# Mutational analysis of a nanobody designed against a Lactococcus lactis prophage protein

A lone lysine stands out among the alanines, leucines and glutamates of a largely helical site on a prophage protein from Lactococcus lactis, the target of this nanobody (VHH). All structures and binding effects described here were inferred by computation, and none was measured.

Target sequence: MNEEKFNRIKRMFLKRLADNFWYDGQWKFSHTLKKNHQLAREQRSRVTQALRRCVTSEIFPTANILKMLPDYFTAEELSDIAEARIVQEERLREEKRQHMKILGTVRSAKRQRLTNLMIEPKTEVTLPNGNAAEFISKTDGGNFIFKEIKNYTTHLLTEQEARWIVEGK

Starting nanobody: QVQLQESGGGLVQPGGSLRLSCAASGSITSNNIVGWYRQAPGKQREPVAISLSPDRLSYAEPVKGRFTISRDNAQNKVYLQMNSLKPEDTAVYYCWLVDDDRGTKSWGQGTQVTVSS

A model of the two together, with the target as the first chain:
Amino acid sequence: MNEEKFNRIKRMFLKRLADNFWYDGQWKFSHTLKKNHQLAREQRSRVTQALRRCVTSEIFPTANILKMLPDYFTAEELSDIAEARIVQEERLREEKRQHMKILGTVRSAKRQRLTNLMIEPKTEVTLPNGNAAEFISKTDGGNFIFKEIKNYTTHLLTEQEARWIVEGK
Amino acid sequence: QVQLQESGGGLVQPGGSLRLSCAASGSITSNNIVGWYRQAPGKQREPVAISLSPDRLSYAEPVKGRFTISRDNAQNKVYLQMNSLKPEDTAVYYCWLVDDDRGTKSWGQGTQVTVSS
């Protein structure tokens, strides 16, 4: 699986979660799972915690979590998510090995983080397509989730794209 | 790592039925995702049916209502029942398994299905 395909799958997955669980200005994981899927209290708590982690850390869900979700995904999308999780687990193991090298470059990483974009929750913006949108959240992967106010379309933007929209030119 | 072997392919007339079997070399658990893919000549391999658990199934749109995935965990087998077959279903069919706990995936060798008058 190449990098471009992996990132498309991640954007699709995060967008689908936002489409189905973000409304009234907040994440409604537990409420939605209770109302629409009738999960038992223990399972609902486990799935809620896992989904919250998926949107904050851009982590793909396990099979055990994925099987408890409503039919939000096509067969192709389910297959893609399952395979992308295997790729992600291997990348996380490799990143752990590279962490020892990065300790020697702590000062360089610190300079890079000084330019991080910060957006207040529920900030309203105008997207490049001219539509008004609300900022939902920033992921640990550095991407920014926005949802259009009128038609509810979800956008996953890079920091550069979000900075252009929020800070201008 | 689980090894997979498909069987049950063959030549069938349009409107006919076939049942594909996939034998696994190890245990299939409820935590495994299993499925069937197909690849027609000159096309990319595409998912046909996915079983997230015995009770959570998903189908590609062209096969909904005609194909049924099932599994028999006691016999370590996955099945694809194919009814109302059409010429466009002609492809090599592959069994597929993902083991999230071990971080592995497995493919079978494939079985040919040909739907022709």

Residues are numbered sequentially along each chain, without an antibody numbering scheme. In the starting model, the binder's CDR2 lay against that lysine, target K67, while CDR1 met target A63 and N64, and CDR3 reached target E83, R85 and I86. In each round, a script mutated the best nanobody so far, called the reference, and the variant was compared with it.

## Round 1: S53G and D100P

S53 in CDR2 grazed target K67. D100 in CDR3 rested on target T62 and A63, hydrogen-bonded to the A63 backbone and formed a salt bridge with R85. The mutations were predicted to be severely damaging, and no reliable complex emerged. Glycine loosens a backbone and proline restricts it, so either loop may have changed shape.

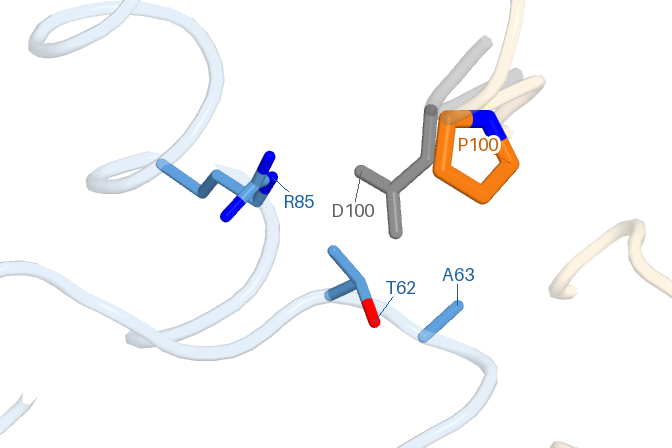
D100P beside target T62, A63 and R85, with the old side chain in gray, the new one in orange and target residues in blue. These views use one predicted model apiece and draw its polar contacts as dashes; the text follows the consensus of the predictions, so the two can differ.

## Round 2: I33R and S53G

I33 in CDR1 lay against target A63, and S53 was at the fringe of target K67. The variant was far inferior by the score and could not be placed with confidence. Burying a charged arginine against a nonpolar surface was a plausible cause, although S53G may have contributed.

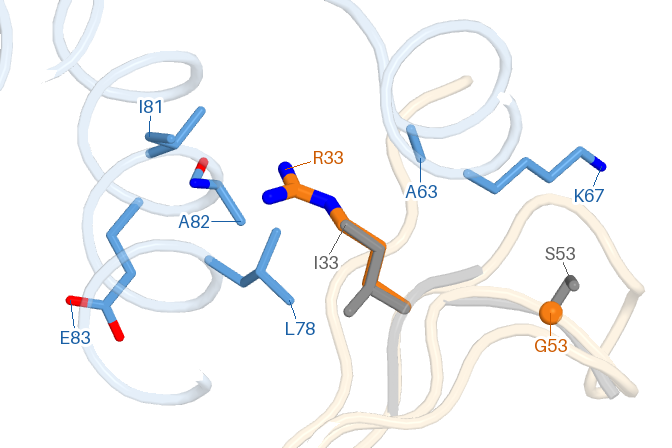
I33R and S53G overlaid on the reference pose, near target A63, K67, L78 and A82.

## Round 3: I33V and W96Q

I33 touched target A63, while W96 in CDR3 covered target S79 and E83 and hydrogen-bonded to the latter. Heavy damage was predicted, leaving the binding mode uncertain. Both replacements were smaller, and losing the broad indole ring in particular may have left the target helix poorly covered.

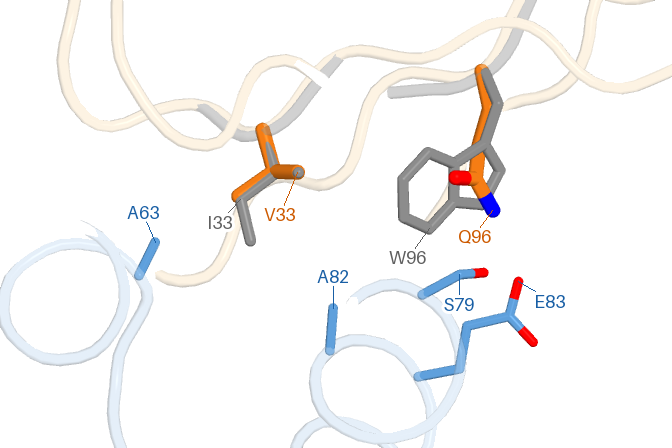
W96Q and I33V overlaid on the reference pose, with target A63, S79, A82 and E83.

## Round 4: S30R, I33M and I50F

In the binder, S30 brushed target K67, I33 met target A63, and I50 sat on target A75. By the score, the triple mutant was greatly inferior, with no dependable pose. Arginine may have been repelled by the lysine, or phenylalanine may have crowded the space beside the A75 side chain.

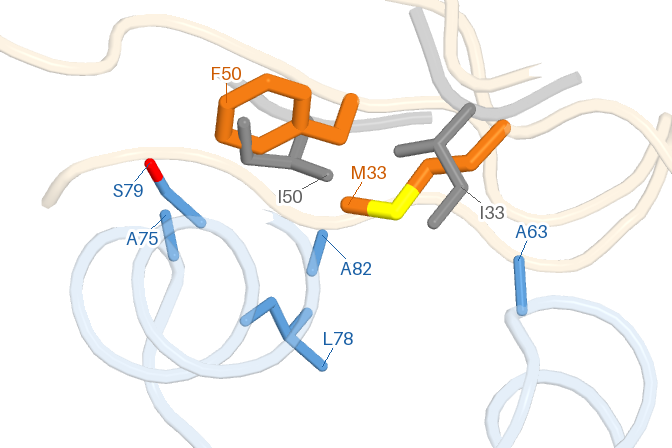
I33M and I50F with target A63, A75, L78, S79 and A82.

## Round 5: I33F and R56V

I33 contacted only target A63. R56 in CDR2 leaned on target K67, hydrogen-bonded to the K67 and L69 backbones and formed a salt bridge with D71. This pair was predicted to be strongly advantageous and was carried forward as the reference.

F33 spread across target A63, L66 and A82, and V56 settled on target P70, while binder L52 lost contact with target L66. The ring probably filled a nonpolar hollow more completely than isoleucine had, and valine offered a compact hydrophobic partner for the proline. Together these appeared to outweigh the lost polar bonds, though neither mutation was tested alone.

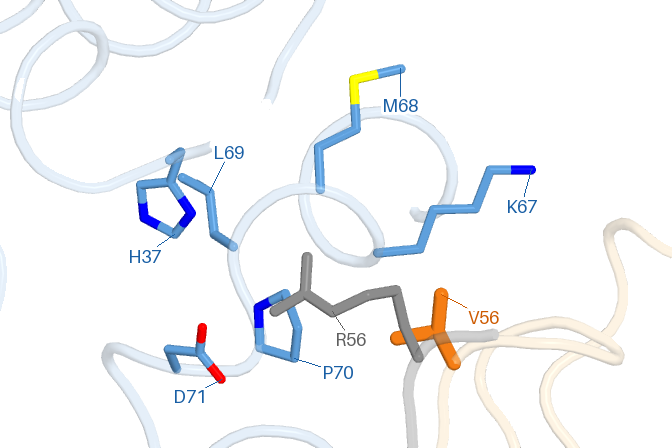
R56V with target K67, L69, P70 and D71.

## Round 6: G103N and K105S

Within CDR3, G103 had marginal contact with target I86, and K105 lay along target E83 in a salt bridge. The variant was inferior by the score and was dropped. N103 hydrogen-bonded to the target I86 backbone and touched I86, E89 and R93, while S105 hydrogen-bonded to target E83. These added contacts may not have repaid the loss of the charge pair.

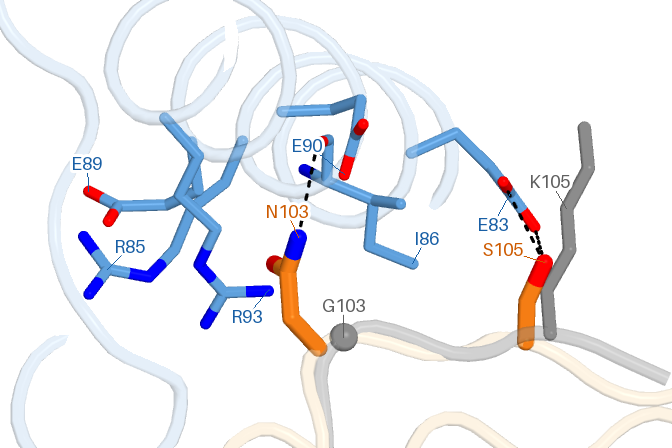
G103N and K105S with target E83, I86, E89 and R93.

## Round 7: F33G and Y59W

F33 spanned target A63, L66 and A82, whereas Y59 in CDR2 scarcely reached target A75. The combination was predicted to be highly damaging and gave no trustworthy complex. Removing the ring presumably emptied the hollow, though the bulkier tryptophan could also have interfered.

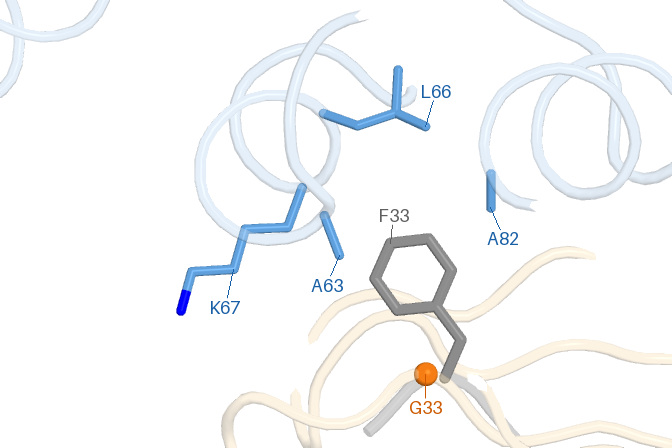
F33G with target A63, L66, K67 and A82.

## Round 8: F33N and S53D

F33 occupied the same nonpolar patch, and S53 skimmed target K67. The result was much inferior by the score, and its orientation was unresolved. A small polar amide was probably a poor match for alanine and leucine, and any attraction between the new aspartate and the lysine did not appear to compensate.

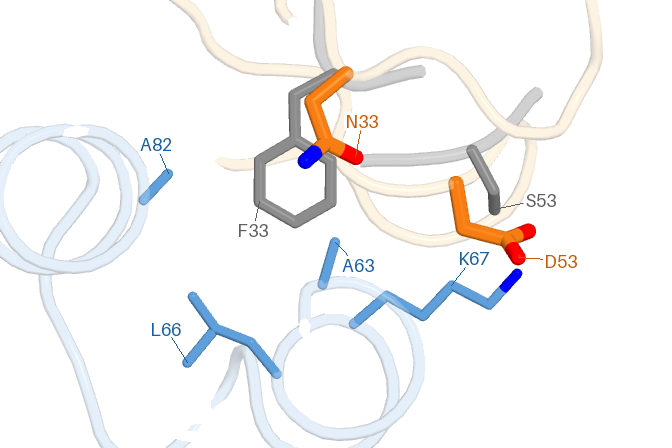
F33N and S53D overlaid on the reference pose, near target A63, L66, K67 and A82.

## Round 9: D100N, G103N and K105S

D100 contacted target A63, bonded to its backbone and paired with target R85. G103 lay at the edge of target I86, and K105 formed its salt bridge with target E83. The variant was superior by the score, and all three mutations entered the reference.

N100 stayed against target A63 and hydrogen-bonded to R85, N103 rested on target E89 and R93, and S105 hydrogen-bonded to target E83. Hydrogen bonds from binder N31 to target K67 and from binder S58 to the target A75 backbone disappeared. Only D100N distinguished this variant from that of round 6, so it made the difference in this background. A neutral amide may have been cheaper to bury than a carboxylate, or may have restored the loop's charge balance once K105 was gone.

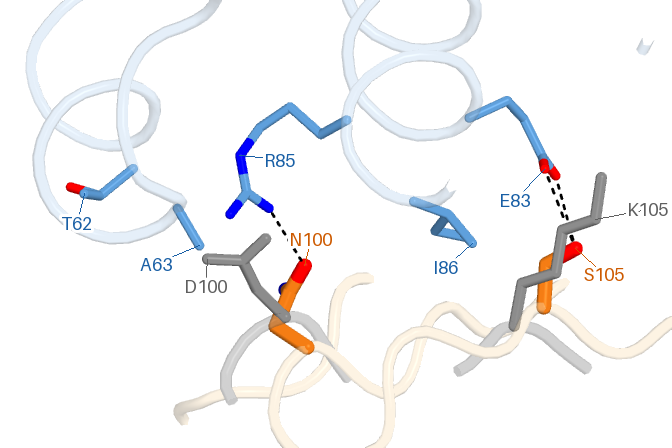
D100N and K105S with target A63, E83 and R85.

## Round 10: L52D, S53Y and N103W

L52 in CDR2 nestled against target K67 and L78, S53 lightly touched K67, and N103 met target E89 and R93. These mutations were predicted to be very damaging, and no credible pose was found. Placing a charge against the target leucine was one likely cost, and fitting two large rings may have been another.

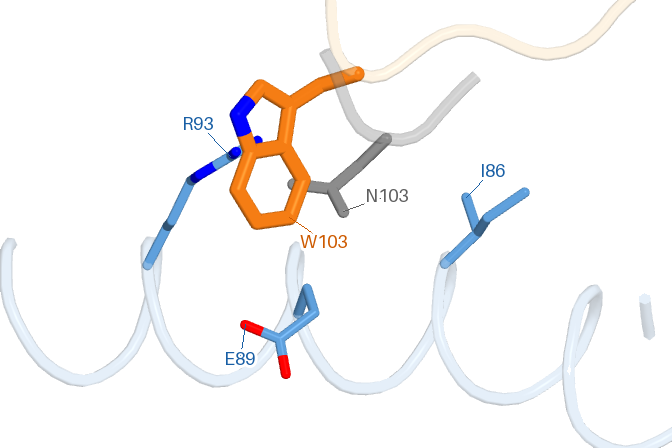
N103W overlaid on the reference pose, with target I86, E89 and R93.

## Round 11: N31D, W96A and N103L

N31 in CDR1 bordered target A63, N64 and K67. W96 covered target S79 and A82 and hydrogen-bonded to E83, while N103 contacted target E89 and R93. The mutant proved far inferior by the score, with no well-defined interface. Alanine could supply neither the surface nor the hydrogen bond of tryptophan, which may explain much of the decline.

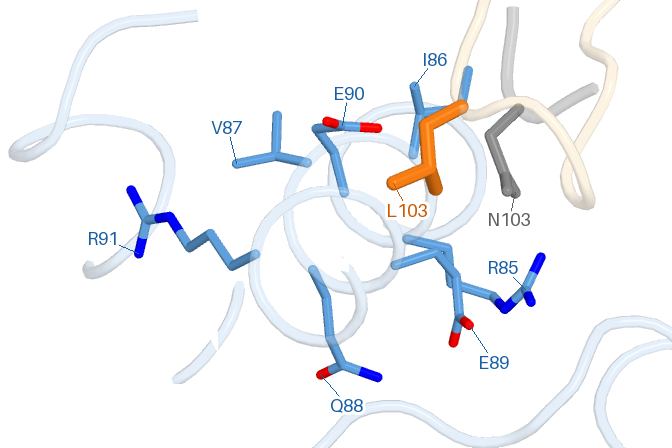
N103L overlaid on the reference pose, along target residues R85 to R91.

## Round 12: F33W and L52W

F33 now contacted target A63, L66, K67 and A82, and L52 adjoined target K67 and L78. The double substitution was predicted to be severely damaging, and the nanobody could not be positioned reliably. Two tryptophans around the same lysine may have exceeded the available room.

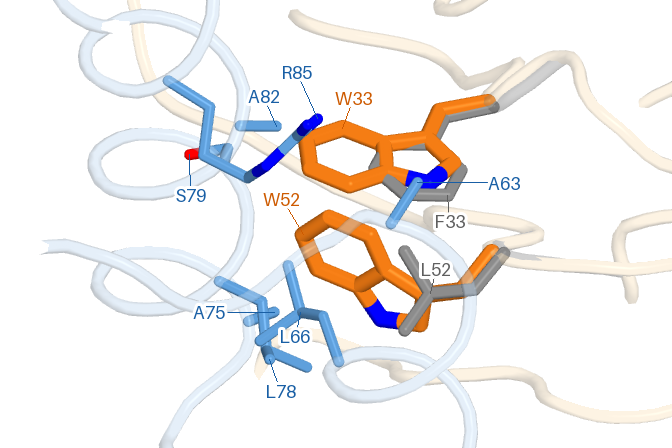
F33W and L52W overlaid on the reference pose, near target A63, L66, L78 and A82.

## Round 13: S30K, L52Q and S105Y

The S30 backbone hydrogen-bonded to target K67, L52 lay on target K67 and L78, and S105 bonded to target E83. By the score, this variant was greatly inferior, and it yielded no convincing complex. Glutamine may have weakened a hydrophobic contact, or tyrosine may have been too long to replace serine.

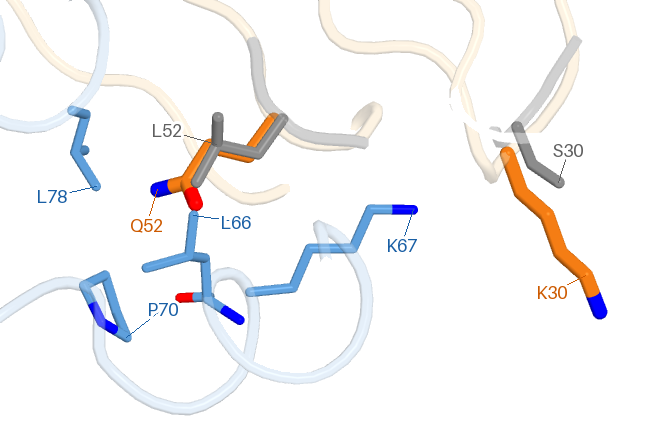
L52Q and S30K with target L66, K67, P70 and L78.

## Round 14: L52W and T104S

L52 touched target K67 and L78, and T104 in CDR3 just reached target I86. The pair was predicted to be damaging. W52 contacted target K67, P70, L78 and S79, while S104 remained peripheral. Binder P47 gained contact with target A75, and binder N103 with target I86, including a backbone hydrogen bond. However, binder S30 and F33 lost their interactions with target K67, as did binder I50 with target A75.

The larger ring may therefore have displaced its neighbours. The steeper decline in round 12 suggested that F33W had added a penalty there.

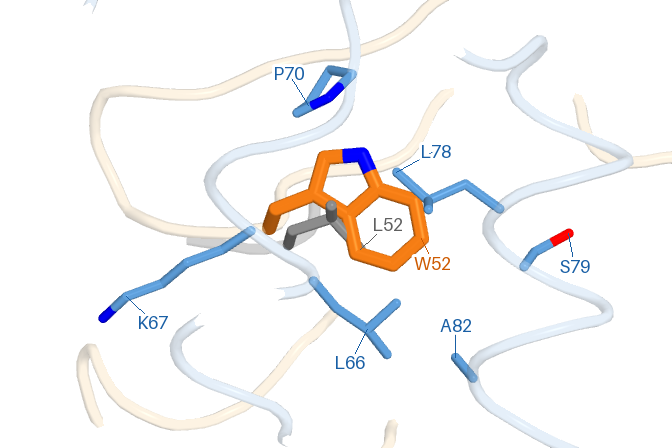
L52W with target K67, P70, L78 and S79.

## Round 15: I50Q, W96V and S105L

I50 rested on target A75 and S79, W96 on target S79 and A82, and both W96 and S105 hydrogen-bonded to target E83. The variant was much inferior by the score and lacked a dependable pose. Neither valine nor leucine could offer the glutamate a side-chain hydrogen bond, and glutamine probably suited the alanine less well than isoleucine did.

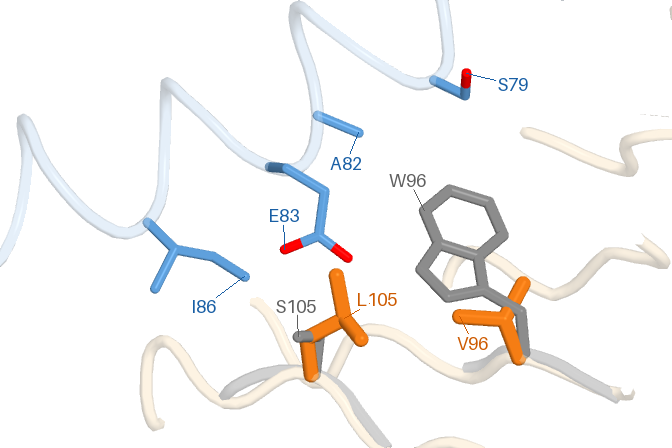
S105L and W96V overlaid on the reference pose, with target S79, A82, E83 and I86.

## Round 16: Y59M and W96S

Y59 made only glancing contact with target A75, whereas W96 engaged target S79, A82 and E83. The mutations were predicted to be highly damaging, and the arrangement of the complex remained uncertain. Because Y59 was peripheral, loss of the indole was the likelier cause.

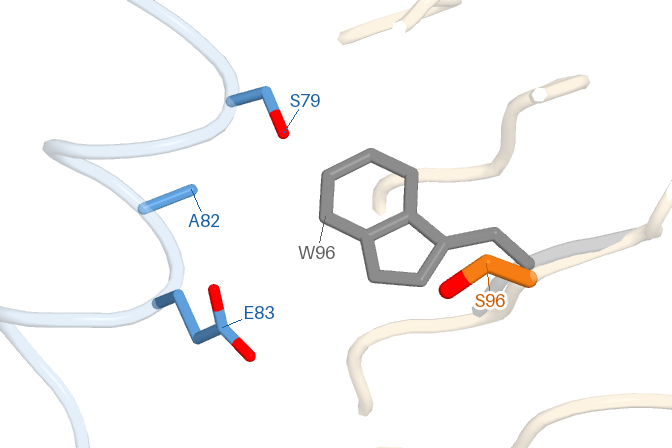
W96S with target S79, A82 and E83.

## Round 17: S30K and I50L

S30 bonded through its backbone to target K67, and I50 lay against target A75 and S79. The pair was predicted to be tolerated, with essentially no change, and the reference was retained. K30 only grazed the target lysine, while L50 kept the isoleucine's contacts and added target L78. A small loss and a small gain may have cancelled. This also made S30K a less likely explanation for round 13.

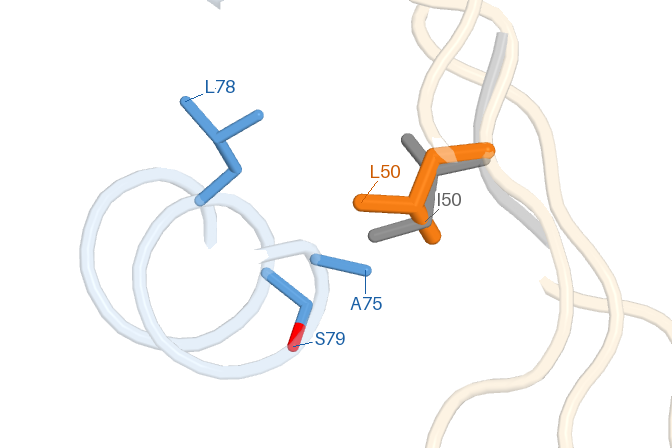
I50L with target A75, L78 and S79.

## The final design and the target's preferences

The best design overall came from round 9. It carried I33F, R56V, D100N, G103N and K105S, was far superior to the starting nanobody by the score, and had a confidently predicted interface.

Final nanobody: QVQLQESGGGLVQPGGSLRLSCAASGSITSNNFVGWYRQAPGKQREPVAISLSPDVLSYAEPVKGRFTISRDNAQNKVYLQMNSLKPEDTAVYYCWLVDNDRNTSSWGQGTQVTVSS

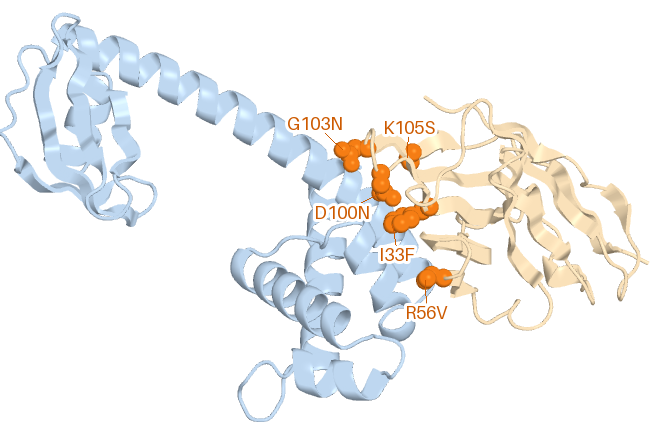
The whole final complex, with the target in pale blue, the binder in pale orange and side chains that differ from the start as orange spheres.

The predictions favored a closely fitted hydrophobic core, with binder F33 over target A63, L66, K67 and A82, and binder W96 over target S79 and A82, bonded to E83. Beside these rings they favored modest aliphatic side chains: isoleucine or leucine at binder position 50 for target A75, leucine at 52 for target K67 and L78, and valine at 56 for target P70. Binder Y37, P47, S58 and V98 also contacted the target but were never varied.

In CDR3, the predictions favored neutral polar residues as a set, with N100 facing target R85, N103 facing target E89 and R93, and S105 facing target E83. None of the starting salt bridges had to be kept, and extra contacts did not guarantee improvement.

The predictions disfavored variants that replaced F33 or W96, put a polar, charged or bulky residue at binder position 52, or altered S53. Because those mutations always came with others, their individual costs remained inferences.